# Reshaping a minibinder against a CheX-like protein

The target was the chemotaxis phosphatase CheX-like domain-containing protein from a Planctomycetota bacterium.

Target sequence, possibly a single domain: MPEPTPDSKNVLHPDATMLARITIDALERTAFVLADPADDPQALPPISTTASIDYSGPCNGGIDLVASAGFGRNLAASLLGCEPSEVSDSTAAEAVRELANIVGGSMILELGGTNCCYSLGLPRTSASPRKNLVESCVLNAEGERLEVHVIAA

Starting minibinder: SKEELIEALEELKKELDEESKKLAEEAIEEVKSKPEEELPLGNFFFIDKDGKNVQLQISFKFGRIEILR

Predicted complex (target, then binder):
Amino acid sequence: MPEPTPDSKNVLHPDATMLARITIDALERTAFVLADPADDPQALPPISTTASIDYSGPCNGGIDLVASAGFGRNLAASLLGCEPSEVSDSTAAEAVRELANIVGGSMILELGGTNCCYSLGLPRTSASPRKNLVESCVLNAEGERLEVHVIAA
Amino acid sequence: SKEELIEALEELKKELDEESKKLAEEAIEEVKSKPEEELPLGNFFFIDKDGKNVQLQISFKFGRIEILR
């Protein structure tokens, strides 16, 4: 498949590597959480919370962020300046939704290049990860699990 | 706060292209017209005078207003 040009016809869809990099950078920048691709995903805690966000434009699709319960609590605690034990399940889910907004926004910025022709919906908490994922990456976030799923339209 | 968001949008307008200035003005009016709990959470997408993408990310719950370039 030929590589798209960087002008107004440079339409790329995100892949898991791109979203993983964006997510790692976002966690460090916004919450001082260090993350890297998991060496042993099976050693990480099980998933608990899914945040979903959708985008539209030259390509349509979505992102699911799928997190362990501890990840959501740690993220919310960092964003609020409190202890993870003080974080309710609802607030933890809100934090994962905010991360989806941050990651989705950064993705659109990179995909749009010099023409911002994508739009991004609002994040939501989903009951479960969507089944139409195309790619995924599992991150180890200081011992907690965060999966980044690329969702087909 | 709403006031911080309005100030951020007003300052950002100074570097935006004409089309994005109009979008920012519309956003300012929407922010002024609604209480904080009714404001949209998410991102504003703009183009600066040099043609580069600029994004304003907002989270009132977590006290976050950030400009990305």
């Amino acid at each position: 498949m030929p590589e798209p040009t960087p002008d107004s016809k440079n339409v790329l869809h995100p892949d898991a590597t791109m979203l993983a990099r964006i997510t790692i950078d976002a966690l460090e920048r916004t919450a001082f959480v260090l993350a890297d691709p998991a060496d042993d995903p099976q050693a990480l805690p099980p998933i608990s919370t899914t945040a979903s966000i959708d985008y539209s434009g030259p390509c349509n699709g979505g992102i699911d962020l799928v997190a362990s319960a501890g990840f959501g609590r740690n993220l919310a605690a960092s964003l609020l300046g409190c202890e993870p034990s003080e974080v309710s399940d609802s607030t933890a889910a809100e934090a994962v939704r905010e991360l989806a907004n941050i990651v989705g926004g950064s993705m659109i910025l990179e995909l749009g290049g010099t023409n911002c022709c994508y739009s991004l919906g609002l994040p939501r908490t989903s009951a479960s990860p969507r089944k139409n994922l195309v790619e995924s990456c599992v991150l180890n976030a200081e011992g907690e699990r965060l999966e980044v799923h690329v969702i087909a339209a | 706060s709403k006031e911080e968001l309005i100030e951020a949008l007003e300052e950002l307008k100074k570097e935006l292209d004409e089309e994005s200035k109009k979008l920012a003005e519309e956003a300012i009016e929407e922010v002024k017209s609604k209480p904080e709990e009714e404001l949209p959470l998410g991102n504003f997408f703009f183009i600066d005078k040099d043609g580069k993408n600029v994004q304003l990310q907002i989270s009132f719950k977590f006290g976050r207003i950030e400009i990305l370039r």

All structures and outcomes here were computed predictions, not laboratory measurements.

## The second strand and the loop beyond it

The first step made I58F in the binder's second strand, where the isoleucine had only grazed target E98 and N101. The result was a predicted gain, and the variant became the working design. F58 was no more engaged with those residues, but binder L41 now rested on target N101 and binder F45 on target G105. The ring may have helped indirectly, by changing how the strands sat.

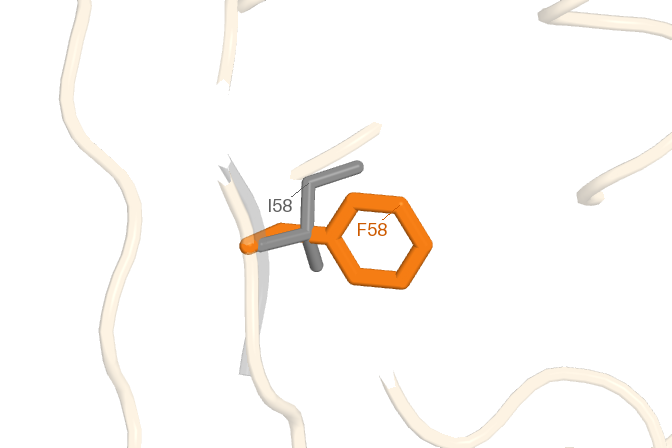
Binder I58F, with the old side chain gray and the new one orange; target residues, blue in close-ups, are too distant to be drawn here. These views use one predicted model apiece and draw its polar contacts as dashes; the text goes by what most predictions agree on, which may be fewer bonds.

Next came Q55H, replacing a glutamine that lay against target G105 and hydrogen-bonded to its backbone. This too brought a predicted gain and was kept. Histidine gave up the bond but touched target L109 as well as G105, perhaps suiting this nonpolar patch better. Elsewhere, binder Q57 gained a hydrogen bond to the backbone of target N101, while binder G42 lost its bond to N101 and binder F45 left target L120.

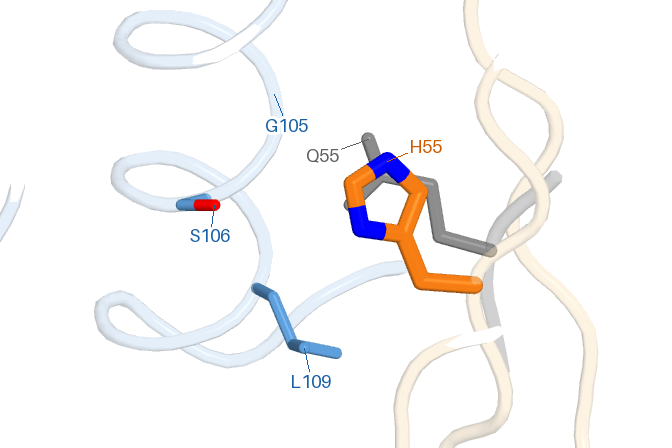
Binder Q55H beside target G105, S106 and L109.

F62Y added a hydroxyl to a loop phenylalanine nestled among target L79, L80, E94, A95 and E98. A predicted loss followed, so F62 stayed. Tyrosine still met L79, L80 and E98 but no longer E94 or A95. A buried hydroxyl needs both room and a hydrogen-bond partner, and this one may have pushed the ring out of position.

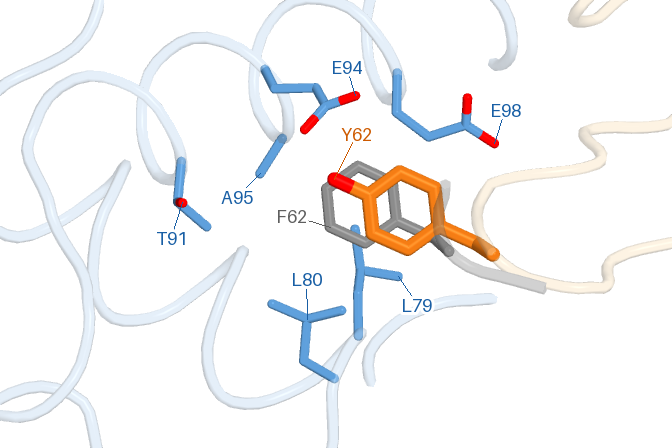
Binder F62Y among target L79, L80, T91, E94, A95 and E98.

## Around target E98 and N101

L41Q/L68I changed the first and third strands together. Binder L41 had leaned on target N101 and P123, while binder L68 had only brushed target R29, S106 and L109. The pair entered the working design with a predicted gain. Q41 kept the leucine's contacts and added a hydrogen bond to target E98, whereas I68 just skimmed L109. Binder L39 also met target L122, binder S59 met E98, and the backbone of binder F58 bonded to N101. Offering an amide to the glutamate was a plausible benefit, though neither substitution was tested alone.

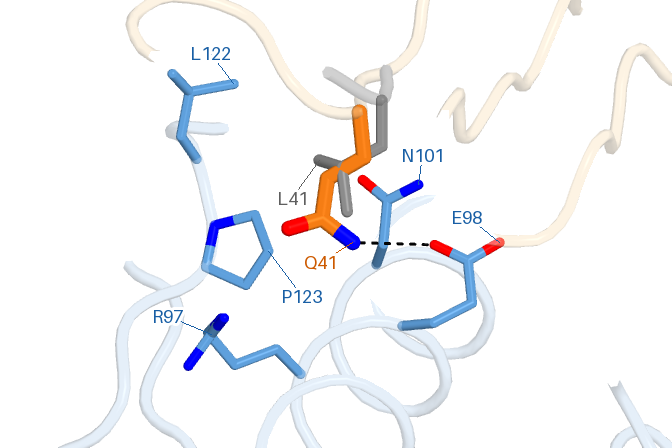
Binder L41Q with target R97, E98, N101, L122 and P123.

The following step was N43S/F62N. Binder N43 had hydrogen-bonded to the backbone and side chain of target N101 and touched target L120, while F62 occupied its site by target L79 and L80. The predicted loss was large, and the pair was dropped. The binder could no longer be placed reliably, leaving no new contacts to interpret. Shortening a hydrogen-bonding side chain, removing a hydrophobic ring, or both could have been responsible.

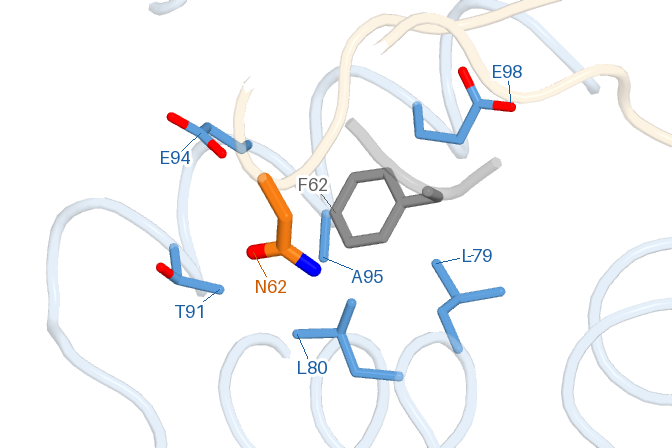
Binder F62N, laid onto the earlier design's pose, with target L79, L80, T91, E94, A95 and E98.

Q57T/S59L altered the second strand. Binder Q57 had bonded to the backbone of target N101 and lain against target I102, and binder S59 had rested on target E98. This step also ended in a large predicted loss, leaving the working design as it was. No dependable arrangement of the complex emerged. Threonine may have been too short to reach the backbone, or leucine too bulky and nonpolar beside the glutamate.

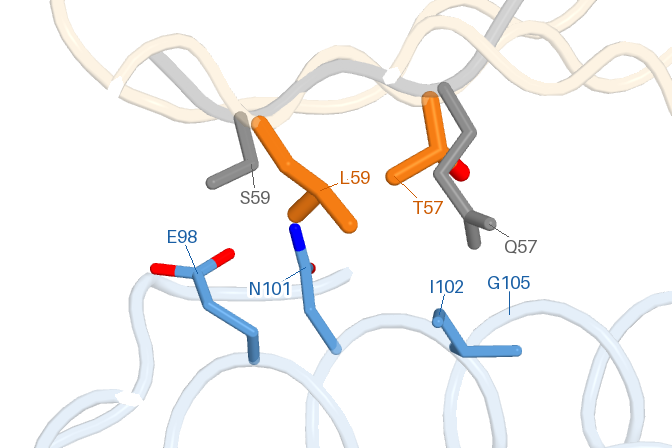
Binder Q57T/S59L with target E98, N101, I102 and G105.

F62S exchanged the ring that touched target L79, L80, E94, A95 and E98 for a small polar side chain. It was rejected after a large predicted loss. Binder S62 and S59 both hydrogen-bonded to E98, but the ring's packing vanished, as did the bonds from binder Q41 to target E98 and from binder F58 to target N101. New hydrogen bonds, which must compete with water, apparently could not pay for uncovering the target's leucines.

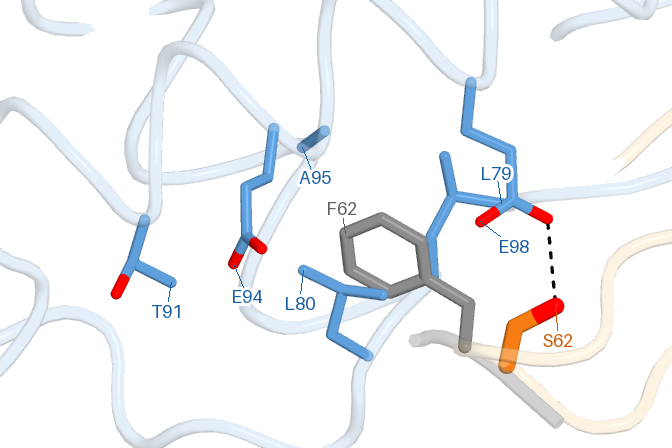
Binder F62S among target L79, L80, T91, E94, A95 and E98.

## Near target L122 and along the helix to L109

E38K reversed the charge of a binder loop residue that scarcely reached target L122. The prediction was essentially unchanged, and E38 remained. Lysine was just as marginal a neighbor to L122, suggesting that charge mattered little at this edge of the interface.

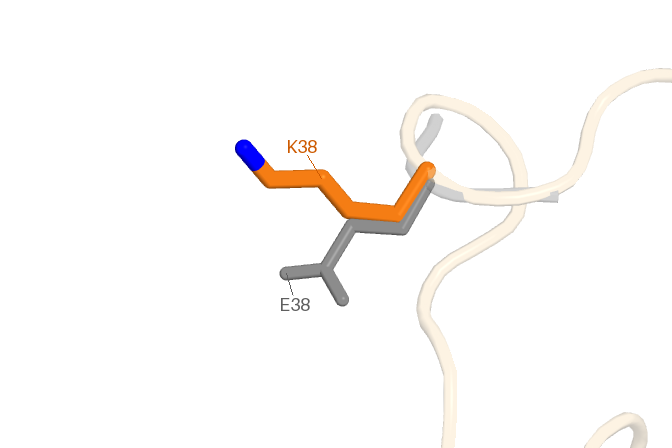
Binder E38K, with no target residue close enough to be drawn.

H55A trimmed the histidine lying on target G105 and L109 to a methyl group. A predicted gain carried it into the working design. Alanine itself touched only L109, but the backbone of binder G42 regained its bond to target N101, binder I47 reached target N115, and binder I68 settled on L109. A smaller side chain probably let the strands lie closer to the helix, so that a contact surrendered here was repaid elsewhere.

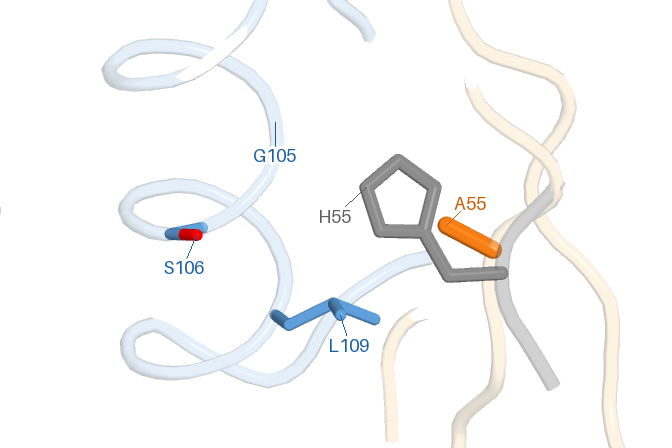
Binder H55A facing target G105, S106 and L109.

In L39N/Q57I, the binder's leucine had been touching target L122, and its glutamine had been resting on target I102 while bonding to the backbones of target N101 and I102. The outcome was a large predicted loss, and neither substitution was kept. N39 found no lasting partner. I57 lay against N101 and I102, but its hydrocarbon side chain could not hydrogen-bond. Among other shifts, binder N43 traded its bond to the N101 backbone for one to the backbone of target G121. Losing the amide was a likely cost, though inseparable from losing the leucine.

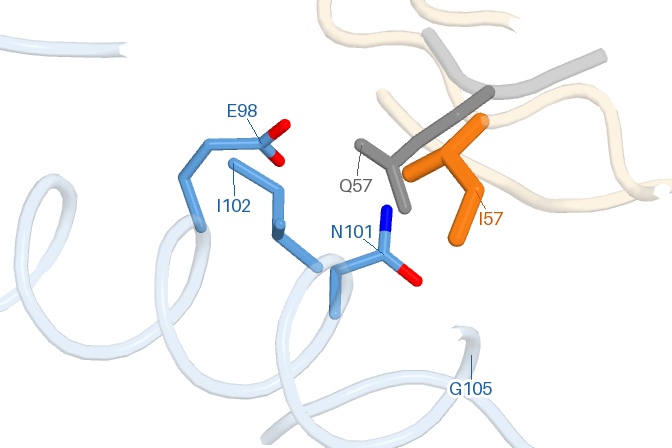
Binder Q57I with target E98, N101, I102 and G105.

## The flanks by target R29 and G113

R64S removed a third-strand arginine that formed a salt bridge with target E98 and lay on target I102, while sitting near the like charge of target R29. The step registered a predicted loss, so R64 was retained. Serine hardly reached E98. The arginine's salt bridge and packing seemed to outweigh any repulsion from R29.

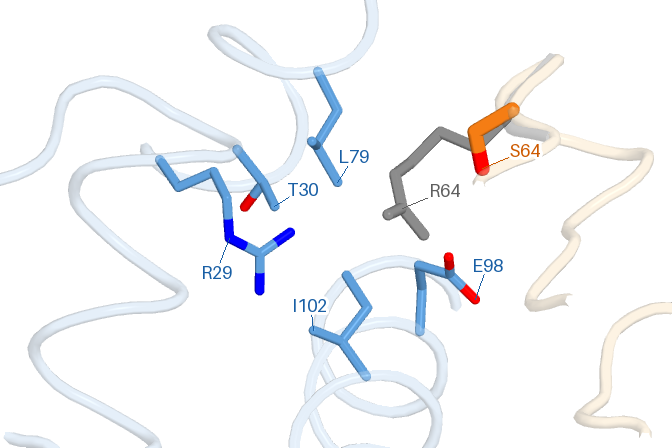
Binder R64S with target R29, T30, L79, E98 and I102.

N53Q lengthened a second-strand amide by one carbon. The asparagine had sat against target G113, hydrogen-bonding to the backbones of target G112 and T114. A large predicted loss ruled the substitution out. Glutamine lost those contacts and lay on target L109 instead, and binder I47 parted from target N115. Hydrogen bonds depend closely on distance and angle, so the same group on a longer arm probably no longer fitted.

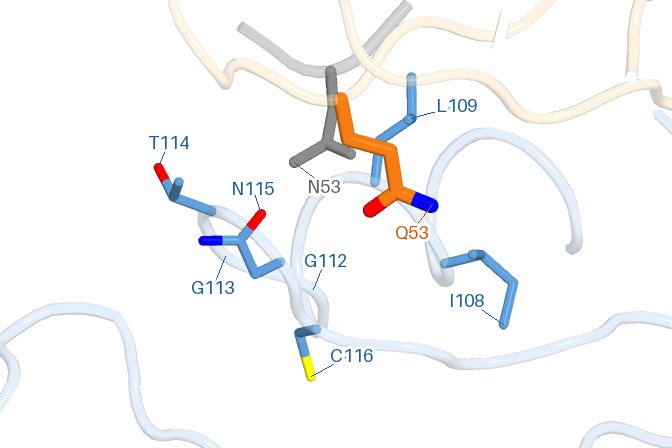
Binder N53Q with target I108, L109, G112, G113, T114, N115 and C116.

## Across the binder's strands

Q41L/A55R restored the original leucine at binder position 41 and put a long, charged residue at 55. Q41 had bonded to target E98 and touched target N101 and P123, and A55 had rested on target L109. The pair produced a large predicted loss and was discarded. L41 kept the packing without the bond. R55 spread over target G105, S106 and L109 and bonded to S106 and the backbone of target I102, but it approached the positive target R29. Binder N53 also lost its bonds to target G112 and T114. Crowding, repulsion and the missing E98 bond could each have contributed.

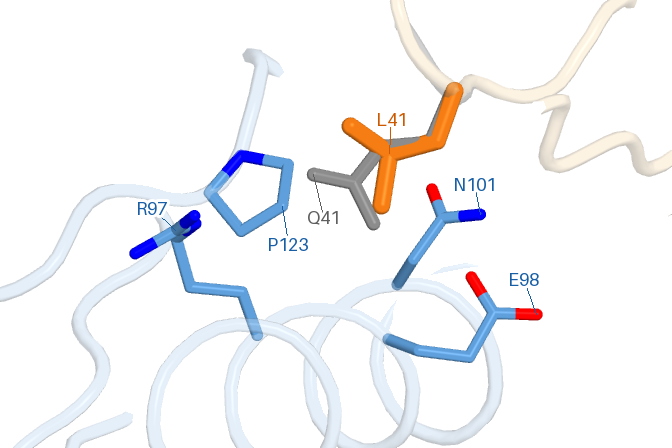
Binder Q41L with target R97, E98, N101 and P123.

V54L/E66R replaced a valine that only brushed target L109 and a glutamate salt-bridged to target R29. The prediction held about level, and the working design stood. L54 stayed marginal, R66 had no consistent partner, and binder R64 was no longer near R29. The salt bridge may have been worth little, or its loss may have been offset by reduced repulsion or by the leucine.

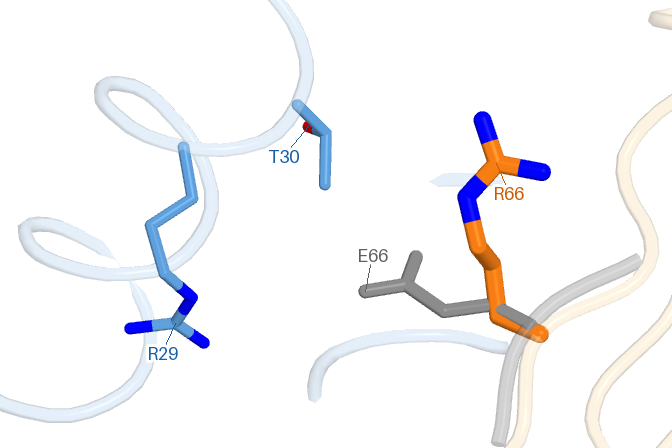
Binder E66R with target R29 and T30.

F58V shrank a binder residue whose link to the target was a hydrogen bond from its own backbone to target N101. With a large predicted loss, valine was not adopted. V58 made no stable contact, binder L39 left target L122, and binder Q41 lost its hold on target E98 and N101, although binder N53 gained contacts with target G113 and C116. Since phenylalanine outperformed both isoleucine and valine, its ring probably supported the binder's shape, but the contacts did not show how.

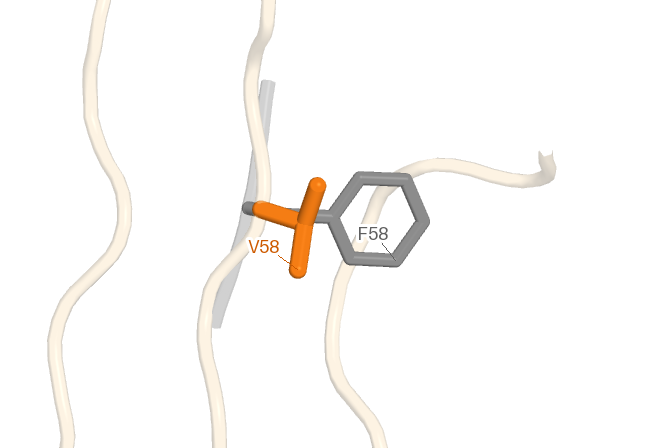
Binder F58V, with no target residue near enough to be drawn.

N43S/V54I changed the asparagine that bonded to target N101 and touched target L120, along with the valine at the fringe of target L109. The predicted loss was large, and both were set aside. S43 still bonded to the N101 side chain but missed its backbone and L120, while I54 remained peripheral. Binder Q41, I47 and N53 also lost contacts. The serine's shorter reach was a plausible cause, although N43S was never tested alone.

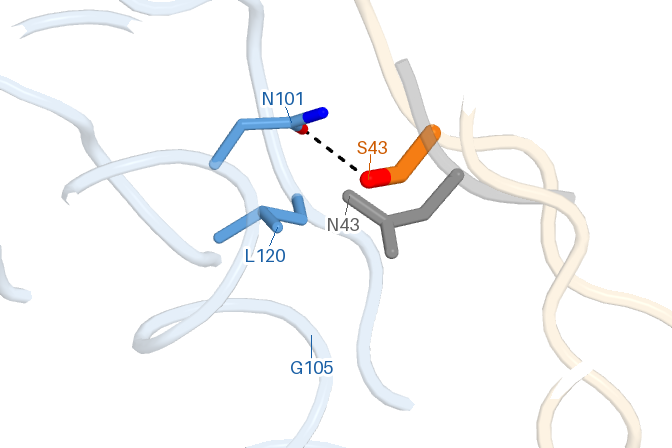
Binder N43S with target N101, G105 and L120.

## What this target wants from a binder

The best design carried L41Q/Q55A/I58F/L68I, with a large predicted gain over the start and a confidently modelled interface.

Final sequence: SKEELIEALEELKKELDEESKKLAEEAIEEVKSKPEEELPQGNFFFIDKDGKNVALQFSFKFGRIEIIR

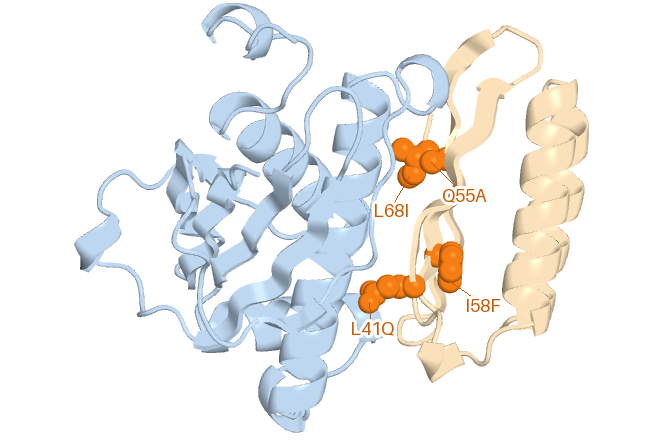
The whole final complex, with the target pale blue, the binder pale orange and the side chains changed by L41Q/Q55A/I58F/L68I as orange spheres.

The predictions favored binder strands lying close along the target helix from E94 to L109, held by amides of suitable length. Binder N53 reached the backbone of target G112 and T114, and even glutamine could not replace it. Binder N43 and Q57 bonded around target N101 and I102, and binder Q41 to target E98, though the evidence for these came only from paired substitutions.

They also favored phenylalanine at binder position 62 to cover target L79 and L80, and another at 58, apparently as structural support. A small alanine did best at binder position 55, opposite target L109, and arginine at 64 complemented target E98. Charge reversals at binder positions 38 and 66, the latter tested alongside V54L, made little difference.

The changes to avoid, as predicted, were a hydroxylated ring or small polar residue at binder position 62, a smaller branched residue at 58, a longer amide at 53 and serine at 64. With less certainty, the predictions also argued against replacing the amides at 41, 43 and 57 or placing a bulky positive side chain at 55.